Designing a nanobody against a UPF0303 protein from Actinomycetes

The surface this nanobody covers is largely helical, with small alanines and a leucine set among charged side chains. It belongs to the UPF0303 protein SAMN05428996_0031 from Actinomycetes. All structures and binding effects here are computational predictions, not measurements.

Target sequence: MAPADPAPDPAPDPAPDPALHALVSELAAQEERLQFDRFDEDDAWALGCRLVDLARERDLPVVVDVRRGGQQLFHAALRGTTPDNDRWVERKVRVVERFGASSYLVGRRLAARGEVLDARAGVDPAQYATHGGAFPVRVRGVGVVGAVTVSGLPQAQDHALVVEAVQAHLDQRRG

Starting nanobody, 113 residues: QVQLQESGGGLVQAGGSLRLSCAASGNPSLLFFLGWYRQAPGKEREFVAAISDELRTYYADSVKGRFTISRDNAKNTVYLQMNSLKPEDTAVYYCASGLVLYWGQGTQVTVSS

Modelled complex:
């Protein structure tokens, strides 16, 4: 029996190098735009609940995790997930914490260079996942203070779900 | 999550022009970066052009100067103006979301002679 890996099927990359470089540029711009003015426990709760609501509405088998400064402020495992999803969350979060960028952007940058994250980068590759789903909590004037993470869908969809929720959260607070 | 509908393909003589349209709907986070790919018979699908919701544009070298991508954010519609067409541009043209997870059905462009 094949393992019940909710594999981030790396979406087939049908694009040549120009498309991948364009995607990298746009992801970097996305992360510059989606910054918080502050990020407290109420933000983490609201954002986590929003992600859970979206996932339940769409019947998505995901784990949602929000953390700041090493503290887990929100964690929910929805129907259809396993403890393996929690391990994916940790591995994606480590990418954000080490590189200060989303796990999707880091992965796409490596792909654009024809590289993989391995022992030559001074890391144990088993501890990291350069796959979409972890997004930096960046606070203006401070830097990256945490991560919002989803695990359970193909990687671009994990990334898009987090971004959707972050964008909605930020729009609500400004309006 | 995303629906993409292409239109505007057809038969045109070399040197001519066509304008393709792609109407997009669905999850806004998947629509921030939209583009065009093409696939000629017996070849792999290749990137043509892309545009962000902030209107930054990107082009494959083979189409620079001849093709112009544009976008109407109010309608979530992307356009590809194709000028100075060559027989080598003959392909099925597909609209795609910026994460290349979703594809339209494609529209045939045939450039004769």
């Amino acid at each position: 029996m094949a393992p019940a890996d909710p594999a981030p099927d790396p979406a087939p990359d049908p694009a040549p190098d120009p498309a991948l470089h364009a995607l990298v540029s746009e992801l970097a711009a996305q992360e510059e735009r989606l910054q918080f003015d502050r990020f407290d426990e109420d933000d983490a709760w609201a954002l986590g609940c929003r992600l859970v609501d979206l996932a339940r509405e769409r019947d998505l088998p995901v784990v949602v995790d929000v953390r700041r400064g090493g503290q887990q402020l929100f964690h929910a495992a929805l129907r259809g997930t396993t403890p393996d999803n929690d391990r994916w969350v940790e591995r994606k979060v480590r990418v954000v914490e080490r590189f200060g960028a989303s796990s999707y952007l880091v992965g796409r940058r490596l792909a654009a260079r024809g590289e993989v994250l391995d022992a030559r980068a001074g890391v144990d590759p088993a501890q990291y996942a350069t796959h979409g789903g972890a997004f930096p909590v960046r606070v203006r004037g401070v830097g990256v203070v945490g991560a919002v993470t989803v695990s359970g869908l193909p990687q671009a969809q994990d990334h898009a779900l987090v971004v959707e929720a972050v964008q909605a959260h930020l729009d609500q607070r400004r309006g | 999550q995303v629906q993409l509908q292409e239109s505007g393909g057809g038969l045109v003589q070399a040197g001519g022009s066509l304008r393709l349209s792609c109407a997009a709907s669905g999850n806004p986070s998947l629509l921030f970066f939209l583009g065009w790919y093409r696939q000629a018979p017996g070849k792999e699908r290749e990137f043509v052009a892309a545009i962000s919701d902030e209107l930054r544009t990107y082009y494959a070298d083979s189409v620079k100067g001849r093709f112009t991508i544009s976008r109407d954010n109010a309608k979530n519609t992307v356009y590809l103006q194709m000028n100075s067409l060559k027989p080598e541009d003959t392909a099925v043209y597909y609209c795609a979301s910026g994460l290349v997870l979703y594809w339209g059905q494609g529209t045939q462009v045939t450039v004769s002679s």

Numbering runs sequentially along each chain rather than by an antibody scheme. Every mutation is made in the binder, and each design is compared with the incumbent, the best design so far.

Does E54Q bring about stronger binding than the starting design shows? Yes, stronger binding is predicted. In CDR2, Glu54 forms a salt bridge with target Arg33, whereas the neutral Gln54 simply rests against it. Binder Tyr102 also gains a hydrogen bond to target Gln157. Exposed salt bridges can be worth little because water competes for both charges, though the cause of the gain is uncertain. E54Q is carried forward.

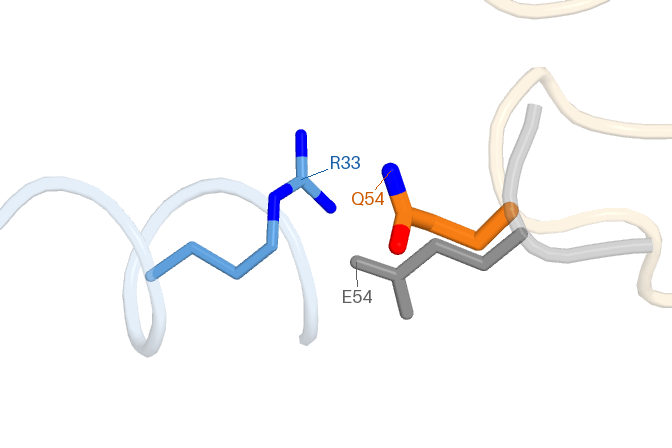
E54Q beside target Arg33, with the old side chain gray, the new one orange and target residues blue. Dashes in these pictures mark polar contacts in a single prediction; some don't hold up in repeat predictions, and the text doesn't count them.

Do N27H, R56Y, Y58I and Y102K together damage binding? They do; predicted binding suffers badly, and the incumbent stays. Beforehand, Asn27 in CDR1 hydrogen-bonds to target Glu164, and Tyr102 in CDR3 to target Gln157. In CDR2, Arg56 and Tyr58 hold target Glu26 through a salt bridge and a hydrogen bond. The variant has no reliably modelled placement. Replacing two partners of Glu26 is a plausible cause, but no single mutation can be blamed.

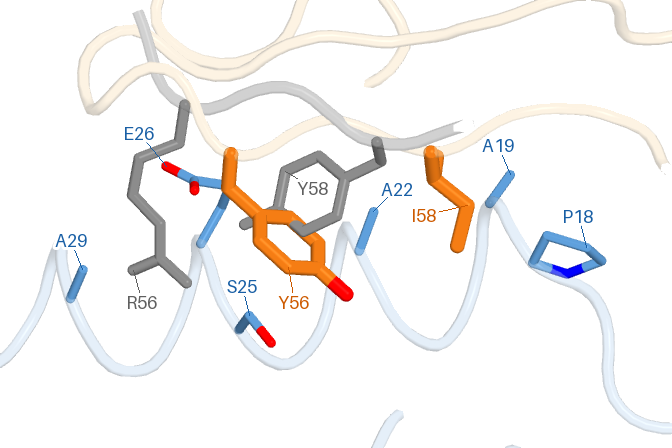
Y58I and R56Y with target Pro18, Ala19, Ala22, Ser25, Glu26 and Ala29.

Is P28S a neutral change as far as binding goes? Yes, it is predicted to be roughly neutral, and it is not kept. Neither proline nor serine at this CDR1 position touches the target consistently. Neighbouring Asn27 and Ser29 lose their hydrogen bonds to target Glu164, which suggests those bonds contribute little.

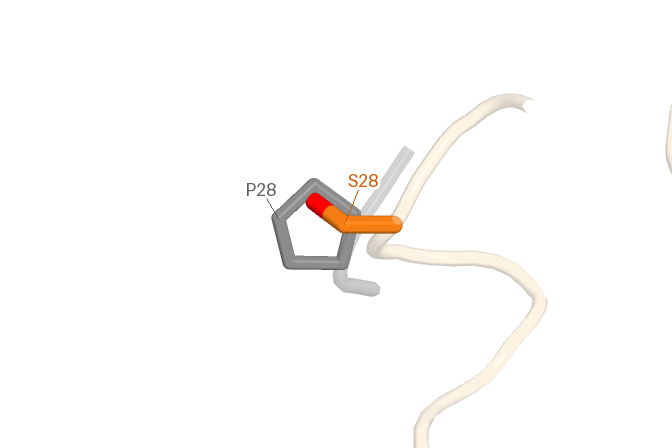
P28S, with no target residue near enough to draw.

Would you expect F33K to destabilise the complex? Yes, the complex is predicted to be greatly destabilised, so the incumbent stands. Phe33 in CDR1 lies against target Ala22, Leu23 and Glu26, while the lysine variant finds no convincing fit. Lysine might seem a good partner for Glu26, but burying its charge against alanine and leucine probably costs too much.

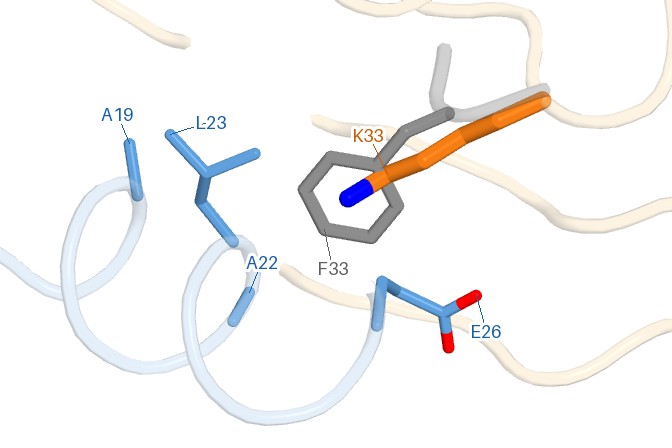
F33K with target Ala19, Ala22, Leu23 and Glu26.

Is the G98I variant a poorer binder than the incumbent? No, it is predicted to be a better one, and it takes over. Gly98 in CDR3 makes no lasting contact, whereas isoleucine just reaches target Ala19 and Leu23. It may extend the nonpolar contact or stiffen the loop. The gain comes despite losing the hydrogen bond from binder Tyr102 to target Gln157.

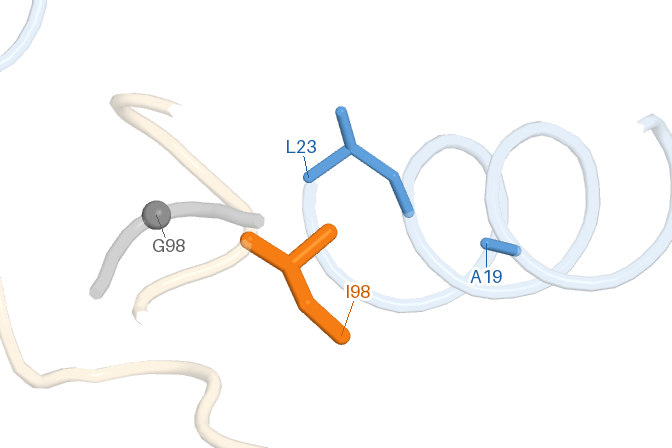
G98I with target Ala19 and Leu23.

Does Q54R bring about stronger binding? No; predicted binding about matches the incumbent's, and glutamine stays. Arginine leans on target Arg33 as glutamine does, but brings two positive charges together, and binder Ser29 loses contact with target Glu164. Surrounding water may soften the repulsion.

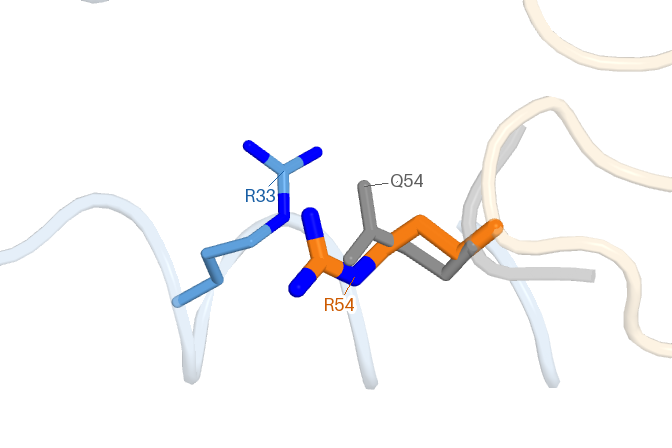
Q54R beside target Arg33.

Does S29T damage binding? It doesn't; predicted binding is stable, and the incumbent is unchanged. Ser29 in CDR1 touches target Ala160 and Glu164 and hydrogen-bonds to the latter's backbone. Threonine, larger by a methyl group, gives up that bond and adds contact with target Val163, apparently an even trade.

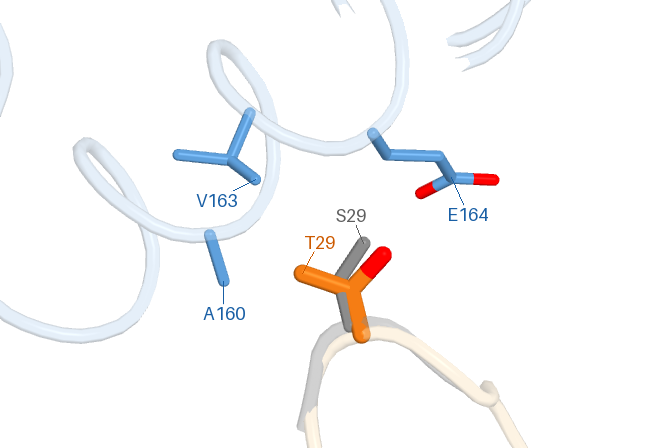
S29T with target Ala160, Val163 and Glu164.

Is Y58N a neutral change? No, it is predicted to be highly detrimental, and tyrosine is retained. The ring of Tyr58 covers target Ala22, Ser25 and Glu26, and the residue hydrogen-bonds to Glu26. Asparagine keeps only the Ala22 contact. Although polar, it seems too short to replace either the broad surface or the bond.

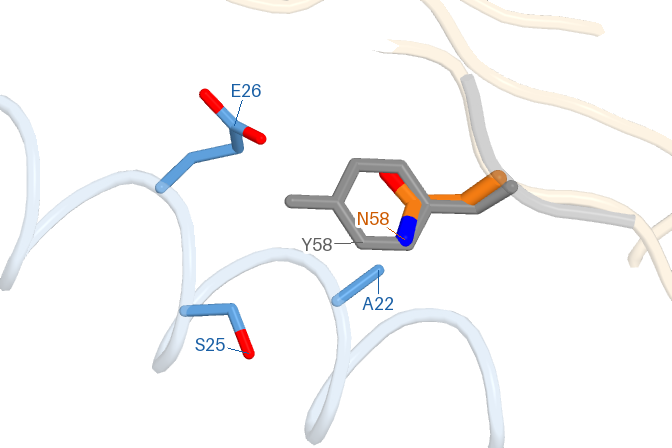
Y58N with target Ala22, Ser25 and Glu26.

Would you expect Q54S to destabilise the complex? No, computed stability stays about the same, and the mutation is set aside. Where glutamine lies on target Arg33, serine only grazes Arg33 and Glu26, and the binder shifts. Its Asn27 and Leu30 let go of target Glu164 and Ala160. Meanwhile, binder Ser29 trades its bond to the Glu164 backbone for another to that residue, Arg56 meets target Ala29, and Tyr58 bonds to the target's Glu26 backbone. These changes appear to balance.

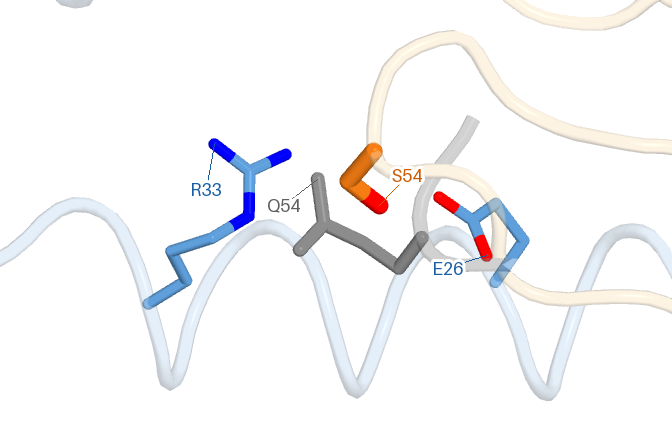
Q54S with target Glu26 and Arg33.

Is the Q54E variant a poorer binder than the incumbent? No, it is predicted to be about equivalent, so Gln54 remains. Restoring the original glutamate restores the salt bridge with target Arg33, without benefit. The earlier advantage of glutamine does not reappear now that Ile98 is present, and the contacts do not explain why. Any preference here looks weak or dependent on context.

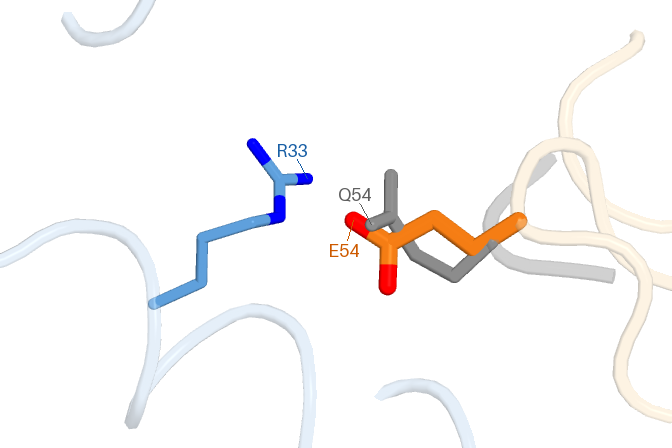
Q54E beside target Arg33.

Do S52L, D53Y, L101Y and Y102F together bring about stronger binding? No, predicted binding weakens sharply, and none is kept. In the incumbent's CDR2, Ser52 sits against target Glu26 and hydrogen-bonds to it, while Asp53 brushes target Arg33. In CDR3, Leu101 has no persistent contact and Tyr102 skims target Gln157. The variant's position cannot be modelled with confidence. Leucine cannot supply serine's hydrogen bond and may crowd Glu26, but the four effects cannot be separated.

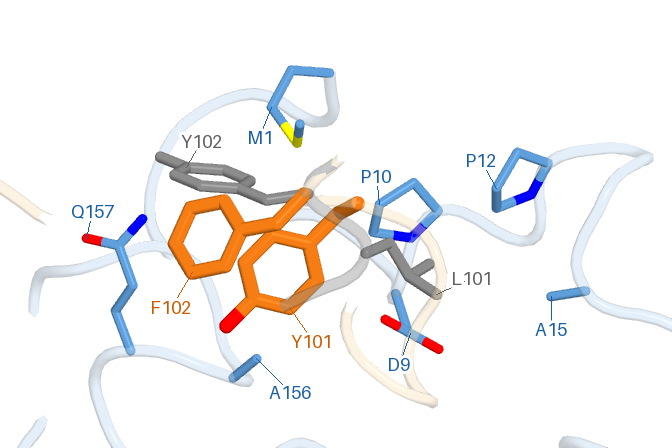
L101Y and Y102F, laid onto the earlier design's pose, with target Met1, Asp9, Pro10, Pro12, Ala15, Ala156 and Gln157.

Does R56N damage binding? It doesn't; predicted binding holds about steady, and the incumbent stays. Asparagine replaces arginine's packing and salt bridge at target Glu26 with a hydrogen bond. The binder shifts, and its Asn27, Ser29 and Leu30 lose contacts at target Glu164 and Ala160. A neutral hydrogen-bonding partner therefore seems sufficient at position 56.

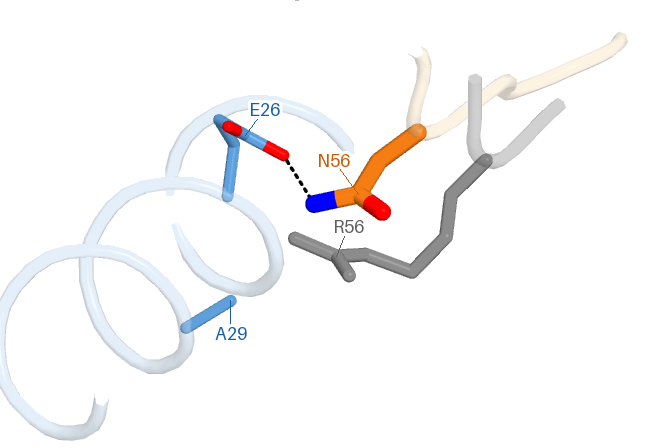
R56N with target Glu26 and Ala29.

Is F33L a neutral change? No, it is predicted to be beneficial, and it joins the incumbent. Leucine touches the same target residues as phenylalanine, Ala22, Leu23 and Glu26, while binder Ser29 loses contact with target Glu164. The contacts alone do not explain the gain, but a smaller branched side chain may fit the helix more closely. Taken with the lysine result, this suggests the site needs nonpolar character and can do without a ring.

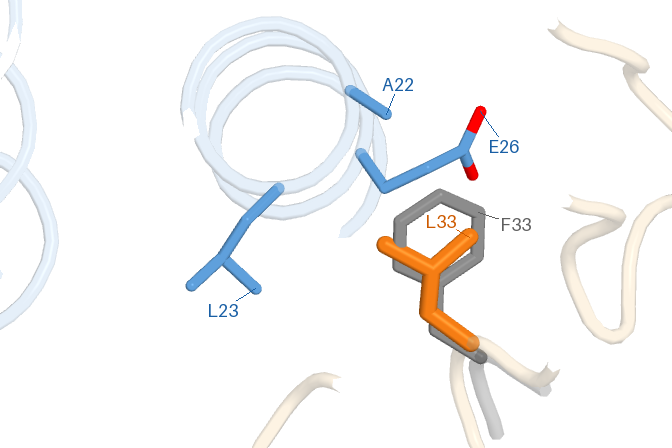
F33L with target Ala22, Leu23 and Glu26.

Would you expect S29A to destabilise the complex? No, predicted stability is essentially unchanged, and serine is kept. In this incumbent Ser29 touches only target Ala160, and alanine does the same, so the hydroxyl appears dispensable.

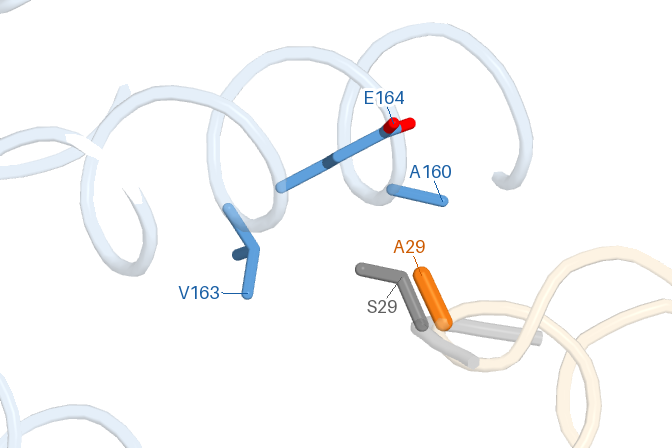
S29A with target Ala160, Val163 and Glu164.

Is the variant with P28S, L34M, V100I and L101E a poorer binder than the incumbent? No, it is predicted to be better, and all four mutations are adopted. Positions 28 and 34 in CDR1 and 101 in CDR3 make no regular target contact before or after. Ile100 touches target Ala156 and Gln157 as lightly as valine does, and binder Ser29 leaves target Ala160. These contacts do not account for the gain, which may involve loop shape or charge. P28S alone was neutral in an earlier design, and no individual mutation can take the credit.

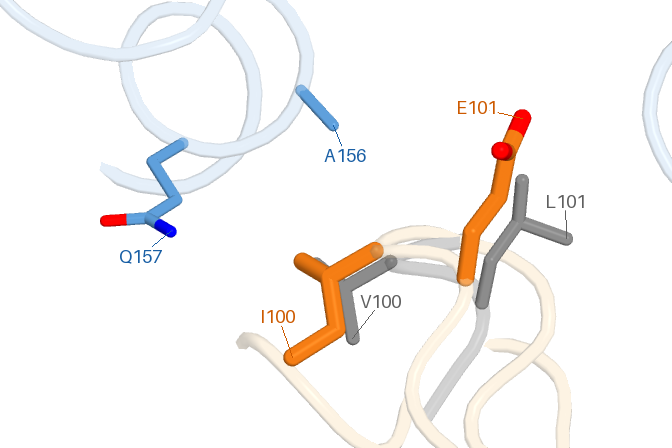
V100I and L101E with target Ala156 and Gln157.

This design is the best overall. It carries P28S, F33L, L34M, E54Q, G98I, V100I and L101E, has a confidently modelled interface, and is predicted to bind far better than the start.

Final sequence: QVQLQESGGGLVQAGGSLRLSCAASGNSSLLFLMGWYRQAPGKEREFVAAISDQLRTYYADSVKGRFTISRDNAKNTVYLQMNSLKPEDTAVYYCASILIEYWGQGTQVTVSS

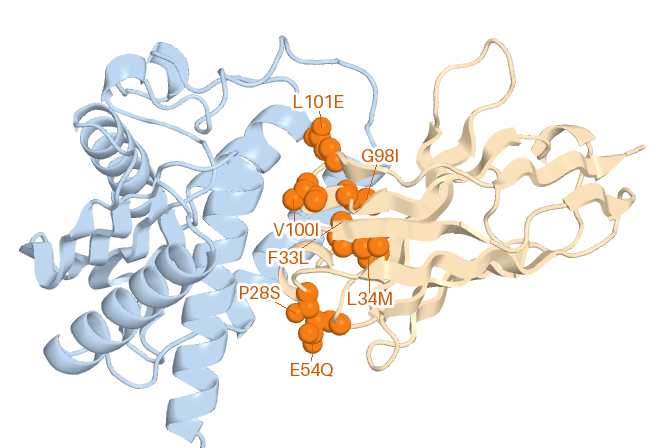
The whole final complex, with the target pale blue, the binder pale orange and side chains that differ from the start as orange spheres.

For this target, the predictions favor nonpolar cover over its Ala19, Ala22 and Leu23, with polar partners around its Glu26. On the binder, that means leucine at 33, isoleucine rather than glycine at 98, and tyrosine at 58 for both packing and hydrogen bonding. Binder Ser52 and Arg56 also engage Glu26, though asparagine serves at 56. Three untested binder residues broaden the modelled interface: Phe32 on target Leu23, Glu26, Leu27 and Gln30, framework Phe47 on target Pro18 and Ala19, and Leu99 on target Ala156 and Tyr104, which it also hydrogen-bonds through its backbone.

The edges look more forgiving. Binder position 54 accepts varied polar side chains, position 29 accepts small ones, and hydrogen bonds to target Glu164 and Gln157 appear expendable. The predictions argue against lysine at 33 or a short polar residue at 58, and suggest caution with combined changes that remove hydrogen-bonding partners from target Glu26.